Engineer: The target is a cupin type-1 domain-containing protein from leotiomyceta: MPAERRWDQREYRIVESASHNNNARTVIIETTTPGTSVPPHYHSRFSETFELINGSVSVHTGPADTSELAFKSTLTPLEPGKPITVPLGWYHQFVVENETSTFKCTLEPGDIGFENMLKVLDGLKRDGELDKLEEDDVFLAVLMDLTDAHPLWKAGEILSNVRKERSEAIEQMKEDLLQKYDTPEALARLMAD

The starting design is a 63-residue minibinder: RELTPAEKAAIYKAMAEEIAKKLVAKWRERQGNDDSEEALENARVLEEFIATLFLHPLNLVLN

Computed backbone of the complex, before any changes:
Amino acid sequence: MPAERRWDQREYRIVESASHNNNARTVIIETTTPGTSVPPHYHSRFSETFELINGSVSVHTGPADTSELAFKSTLTPLEPGKPITVPLGWYHQFVVENETSTFKCTLEPGDIGFENMLKVLDGLKRDGELDKLEEDDVFLAVLMDLTDAHPLWKAGEILSNVRKERSEAIEQMKEDLLQKYDTPEALARLMAD
Amino acid sequence: RELTPAEKAAIYKAMAEEIAKKLVAKWRERQGNDDSEEALENARVLEEFIATLFLHPLNLVLN
């Protein structure tokens, strides 16, 4: 599959950037395909509000210390007009059900690191370099650092050890990617309609 | 002809599984290819995590 293959099927747009509103919030609109999900995680820098615009999306949530077994029974569908807020530190996971869906995600306070990851992904995709990094655990750690994503349970333990083992490589790659892709032009592209 | 959603999903799943296997193999090499029960369970957990991340393109955006 060429560099434009599956990356062309999901879109995101930054509606509000933390750099423009005194770090009050980051607001992102995303359109995603059926079955899209992320591994369970929490954020330590911001809360996250999910609001359905179109389609079918559900969210797992639980307080910090929710067990893996208990977490499985927390899935709640987003209803139109009824956003779900994931408080700071809470465990969560979104799931796009059986149809293409559009949702709004609001981070409070805003998070430059999260926005930086969007700029980096956009740049890597545009340059055809993303496929080269998909198999690199240093890149996975950079991704989690920038988005402030903390995997849960056993996955959290394993990835914490990767961070310790590879800390110098992680900082170097993060610096290199931000130098290349954290630009005003990148933000402008992500904010354009 | 364009692929159906089911055909695309199958392709993306296979790619995600391949990425996960390759990355875990590299990780296991750095761990000395330990075949203890705990090390193999850790490998299984990491593989599942990575496969979920790469199942769809924007899973790399960890909302």

How does it sit?

Analyst: The structures and every change in binding come from prediction, not measurement. The binder's first helix pairs Lys22, Lys26 and Arg30 with the target's acidic Glu135 and Asp137. Its second helix lays hydrophobic side chains against target Pro39, Leu140, Met144, Ile158 and Leu159.

Engineer: Binder Leu58, in the second helix, touches target Glu11 and Tyr12. What does Leu58 to Phe do?

Analyst: It is computed to be neutral. The ring meets the same two residues, apparently adding little. The start remains the template, the best design so far.

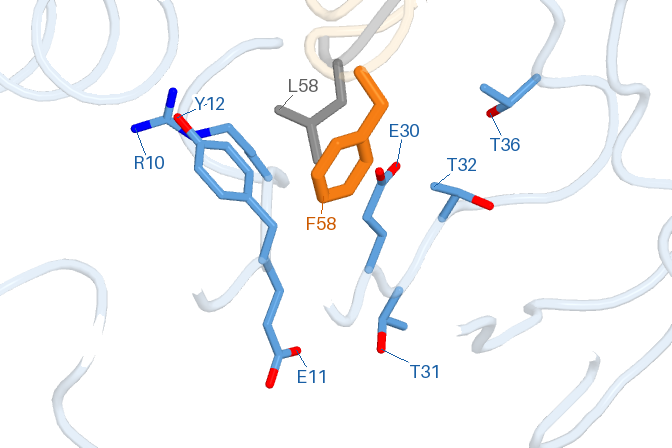
Leu58 to Phe near target Glu11 and Tyr12, with the old side chain gray, the new one orange and target residues blue. Throughout, dashed lines are the polar contacts of just the one model drawn; the discussion ignores those that don't recur across predictions.

Engineer: And Leu53 to Ile, where leucine rests on target Pro39?

Analyst: Predicted binding hardly changes. Isoleucine keeps Pro39 and adds target Leu140, but the two isomers seem to serve equally well. Leu53 stays.

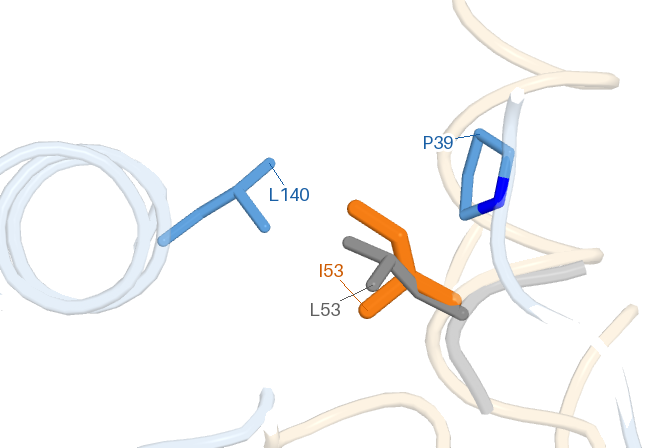
Leu53 to Ile beside target Pro39 and Leu140.

Engineer: Next door, Phe54 lies against target Glu134 and Leu140. How does Phe54 to Glu fare?

Analyst: That replacement is computed to be strongly unfavorable and is dropped. No reliable pose emerges. A carboxylate would probably repel Glu134 and make a poor partner for nonpolar Leu140.

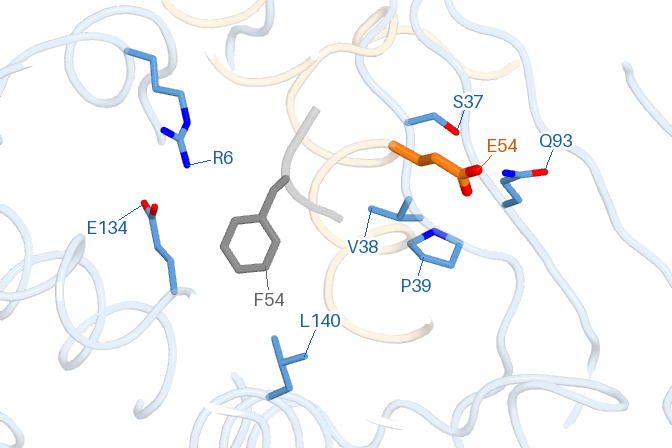
Phe54 to Glu, laid onto the template's pose, near target Glu134 and Leu140.

Engineer: Binder Phe49 sits among target Pro39, Met144, Pro151 and Leu159. What about Phe49 to Met?

Analyst: The computed effect is very unfavorable, so Phe49 stays. The candidate cannot be placed with confidence; flexible methionine may fill this hydrophobic pocket less well than a broad ring.

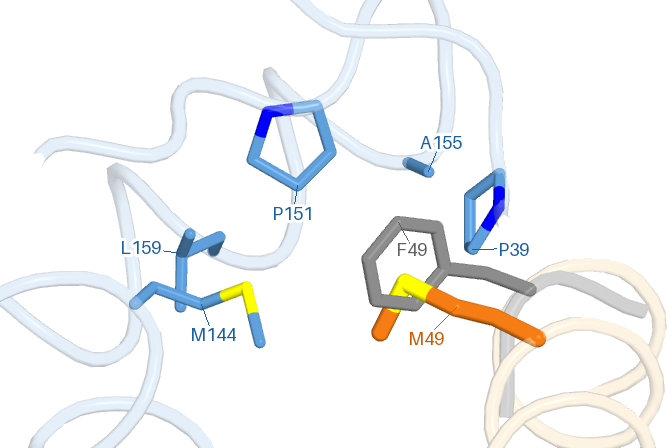
Phe49 to Met among target Pro39, Met144, Pro151 and Leu159.

Engineer: In the first helix, Arg30 forms a salt bridge with target Asp137 but lies near the positive target Arg166. What happens with Arg30 to His?

Analyst: It is computed to be unfavorable and is not kept. Histidine leans on Arg166 and loses the bridge, which likely matters more than easing the repulsion.

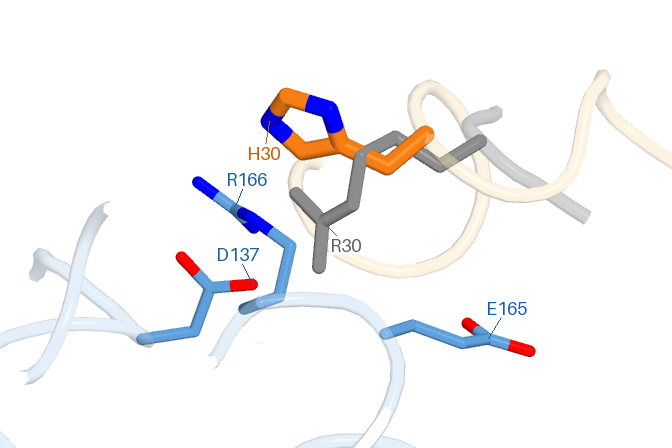
Arg30 to His near target Asp137, Glu165 and Arg166.

Engineer: Back beside target Glu134 and Leu140, what about Phe54 to Leu?

Analyst: This candidate is computed to be favorable and becomes the template. Leu54 touches Glu134, binder Leu53 takes up Leu140, and binder Arg30 adds a salt bridge to target Glu165. A smaller side chain that is still nonpolar may let the helices settle better.

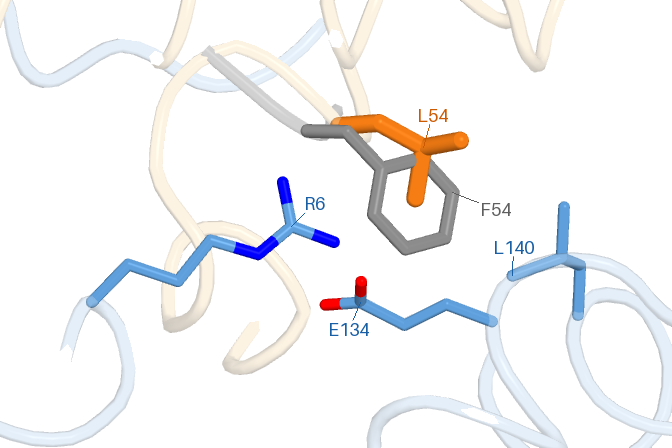
Phe54 to Leu beside target Glu134 and Leu140.

Engineer: With Arg30 now bridging target Asp137 and Glu165, how does Arg30 to Met compare?

Analyst: It comes out strongly unfavorable in the prediction, with no trustworthy pose, so arginine remains. Methionine can form neither bridge. As with histidine, losing the positive charge is the likely cost.

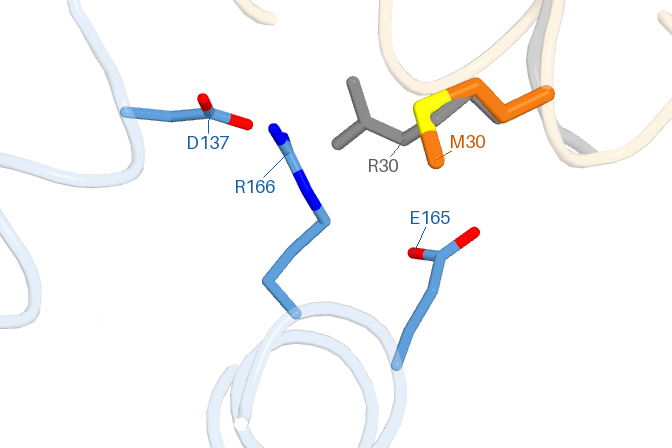
Arg30 to Met, laid onto the template's pose, near target Asp137, Glu165 and Arg166.

Engineer: What of Phe49 to Trp, in the pocket of target Pro39, Met144, Pro151 and Leu159?

Analyst: The computed result is about even, and the template stands. Tryptophan keeps those contacts and adds target Ala155. Given the methionine result, the pocket seems to want an aromatic ring without rewarding extra size.

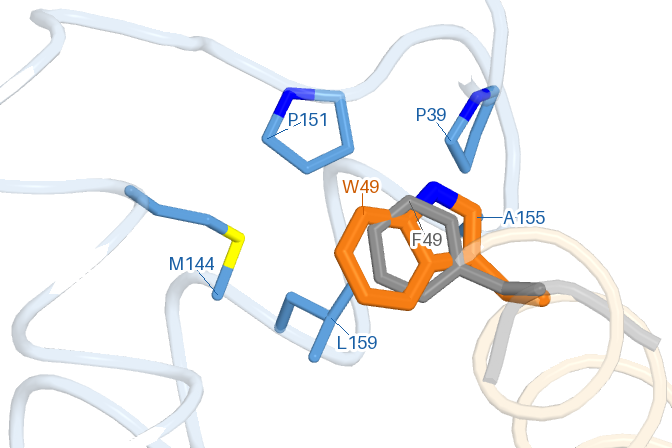
Phe49 to Trp among target Pro39, Met144, Pro151, Ala155 and Leu159.

Engineer: Binder Ile50 only grazes target Leu140. What does Ile50 to Tyr give?

Analyst: A favorable computed change, which is carried forward. Tyrosine presses against target Leu140 and Leu159, and binder Leu23 regains Leu140. The longer side chain probably fills space that isoleucine leaves open.

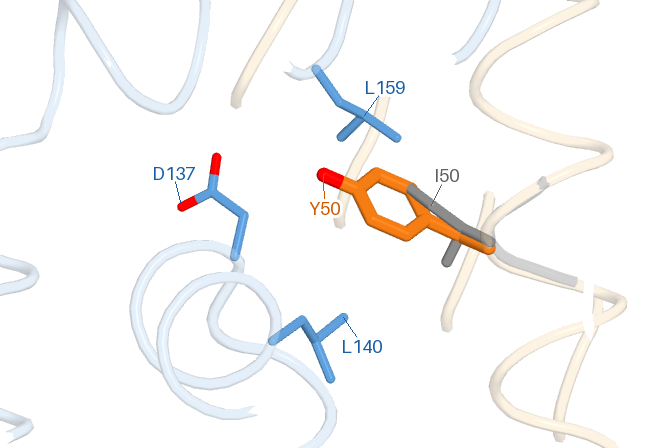
Ile50 to Tyr near target Asp137, Leu140 and Leu159.

Engineer: And Met15 to Tyr, in the first helix, where methionine just brushes target Arg6?

Analyst: It is computed to be neutral, so Met15 stays. Tyrosine contacts target Met1, Pro2 and Arg6 and hydrogen-bonds to Glu134, while binder Asn63 loses a backbone hydrogen bond to target His92. The changes may offset each other.

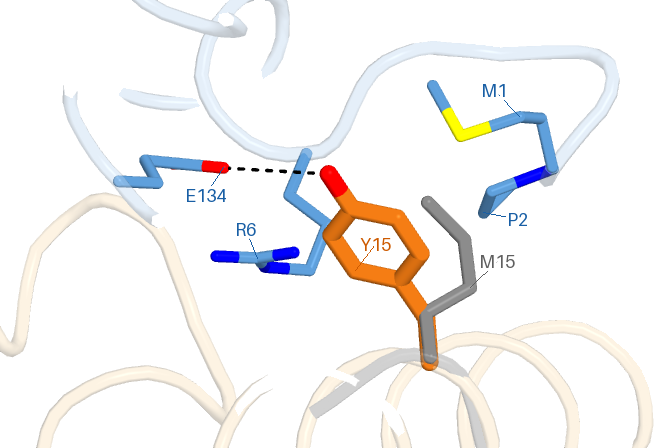
Met15 to Tyr near target Met1, Pro2, Arg6 and Glu134.

Engineer: Pro5, early in that helix, has no lasting contact with the target. What about Pro5 to Gly?

Analyst: No real difference is predicted, and proline is retained. Glycine scarcely reaches target Pro34 and Asn98, likely too little to matter.

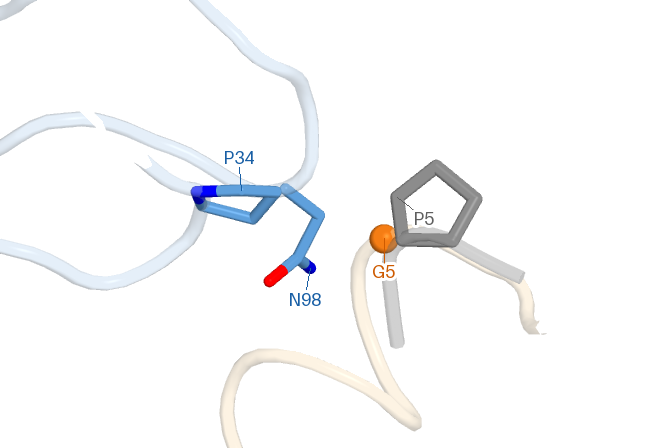
Pro5 to Gly, with the old binder laid onto the new pose, near target Pro34 and Asn98.

Engineer: Late in the second helix, Pro57 touches target Arg6, Trp7, Gln9 and Arg10. How does Pro57 to Ile do?

Analyst: The replacement is computed to be favorable and enters the template. The pose shifts, with Ile57 against target Leu121, Leu133 and Leu143. Binder Ala9 and Tyr12 reach target Thr33, and binder Lys22 pairs with target Glu134. Isoleucine plausibly suits the leucine cluster, and removing proline may also steady the helix.

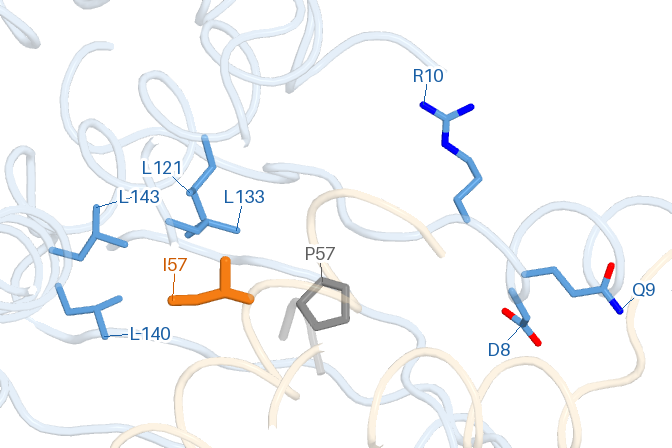
Pro57 to Ile, with target Gln9, Arg10, Leu121, Leu133 and Leu143.

Engineer: At that helix's other end, Glu38 skims target Lys154. What does Glu38 to Ser change?

Analyst: Essentially nothing in predicted binding, so Glu38 stays. Serine makes no stable contact, and the position seems peripheral.

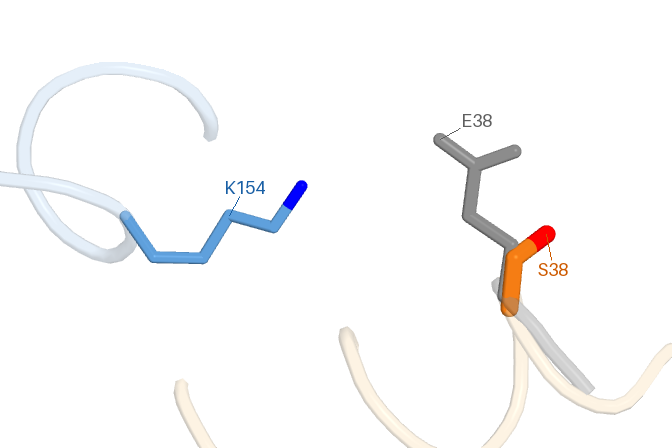
Glu38 to Ser near target Lys154.

Engineer: Binder His56 now hydrogen-bonds to target Glu30 and lies against Thr36, Val38 and Phe94. And His56 to Trp?

Analyst: This is computed to be neutral and is not adopted. Tryptophan keeps the bond and those neighbors and adds target Met117, while binder Lys26 loses its bond to the backbone of target Glu134. Either ring appears able to do the job.

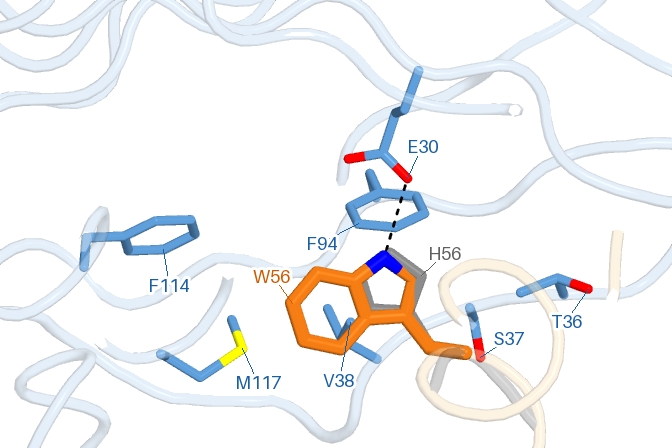
His56 to Trp among target Glu30, Thr36, Val38, Phe94 and Met117.

Engineer: Binder Leu46 rests on target Ile158 and Leu159. What about Leu46 to Val?

Analyst: The candidate is computed to be level with the template, which is kept. Valine loses Leu159, but binder Trp27 picks up target Val162, perhaps compensating.

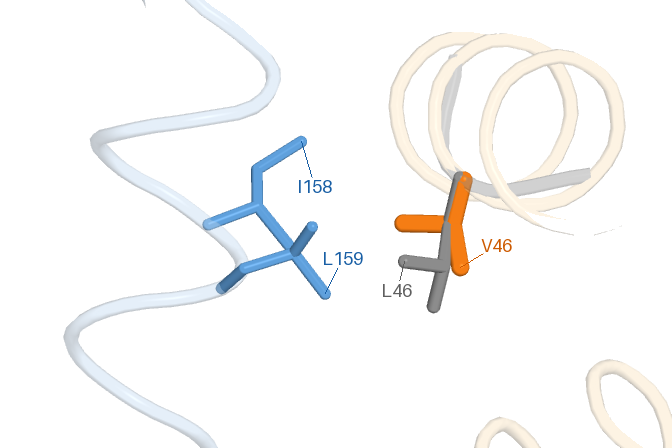
Leu46 to Val beside target Ile158 and Leu159.

Engineer: Pro5 now lightly touches target Thr33, Pro34 and Thr100. How does Pro5 to Ser compare?

Analyst: Its computed effect is neutral, leaving Pro5 in place. Serine hydrogen-bonds to Thr100, but a bond at the interface's edge may merely replace one with water.

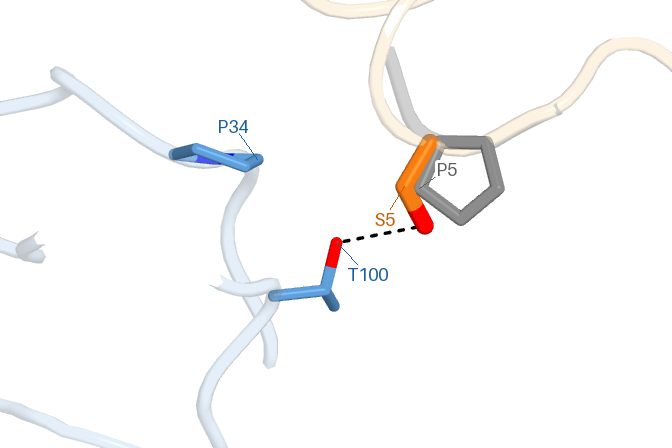
Pro5 to Ser near target Pro34 and Thr100.

Engineer: Which design is best overall?

Analyst: The one carrying Phe54 to Leu, Ile50 to Tyr and Pro57 to Ile, computed to be far more favorable than the start, with a confidently predicted interface: RELTPAEKAAIYKAMAEEIAKKLVAKWRERQGNDDSEEALENARVLEEFYATLLLHILNLVLN

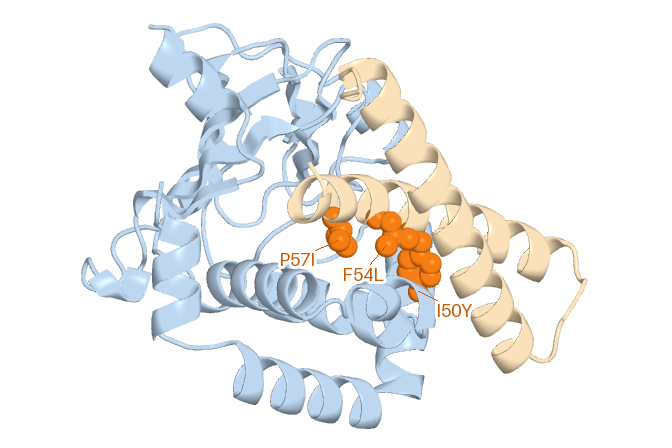
The final complex, with the target pale blue, the binder pale orange and side chains that differ from the start as orange spheres.

Engineer: So what does this target want from a binder?

Analyst: The predictions favor a hydrophobic face on the second helix. They prefer an aromatic ring at 49, in the pocket around target Pro39 and Met144, and tyrosine at 50, which spans target Leu140 and Leu159 and, in the final pose, hydrogen-bonds to Asp137. Leucine at 54 and isoleucine at 57 meet the target's leucine cluster, while either histidine or tryptophan at 56 bonds to target Glu30. On the first helix, they favor arginine at 30, facing target Asp137.

They argue against an acid at 54, methionine at 49 and giving up the charge at 30. Extra bulk at 15 or 58, or an edge hydrogen bond at 5, brings no predicted gain.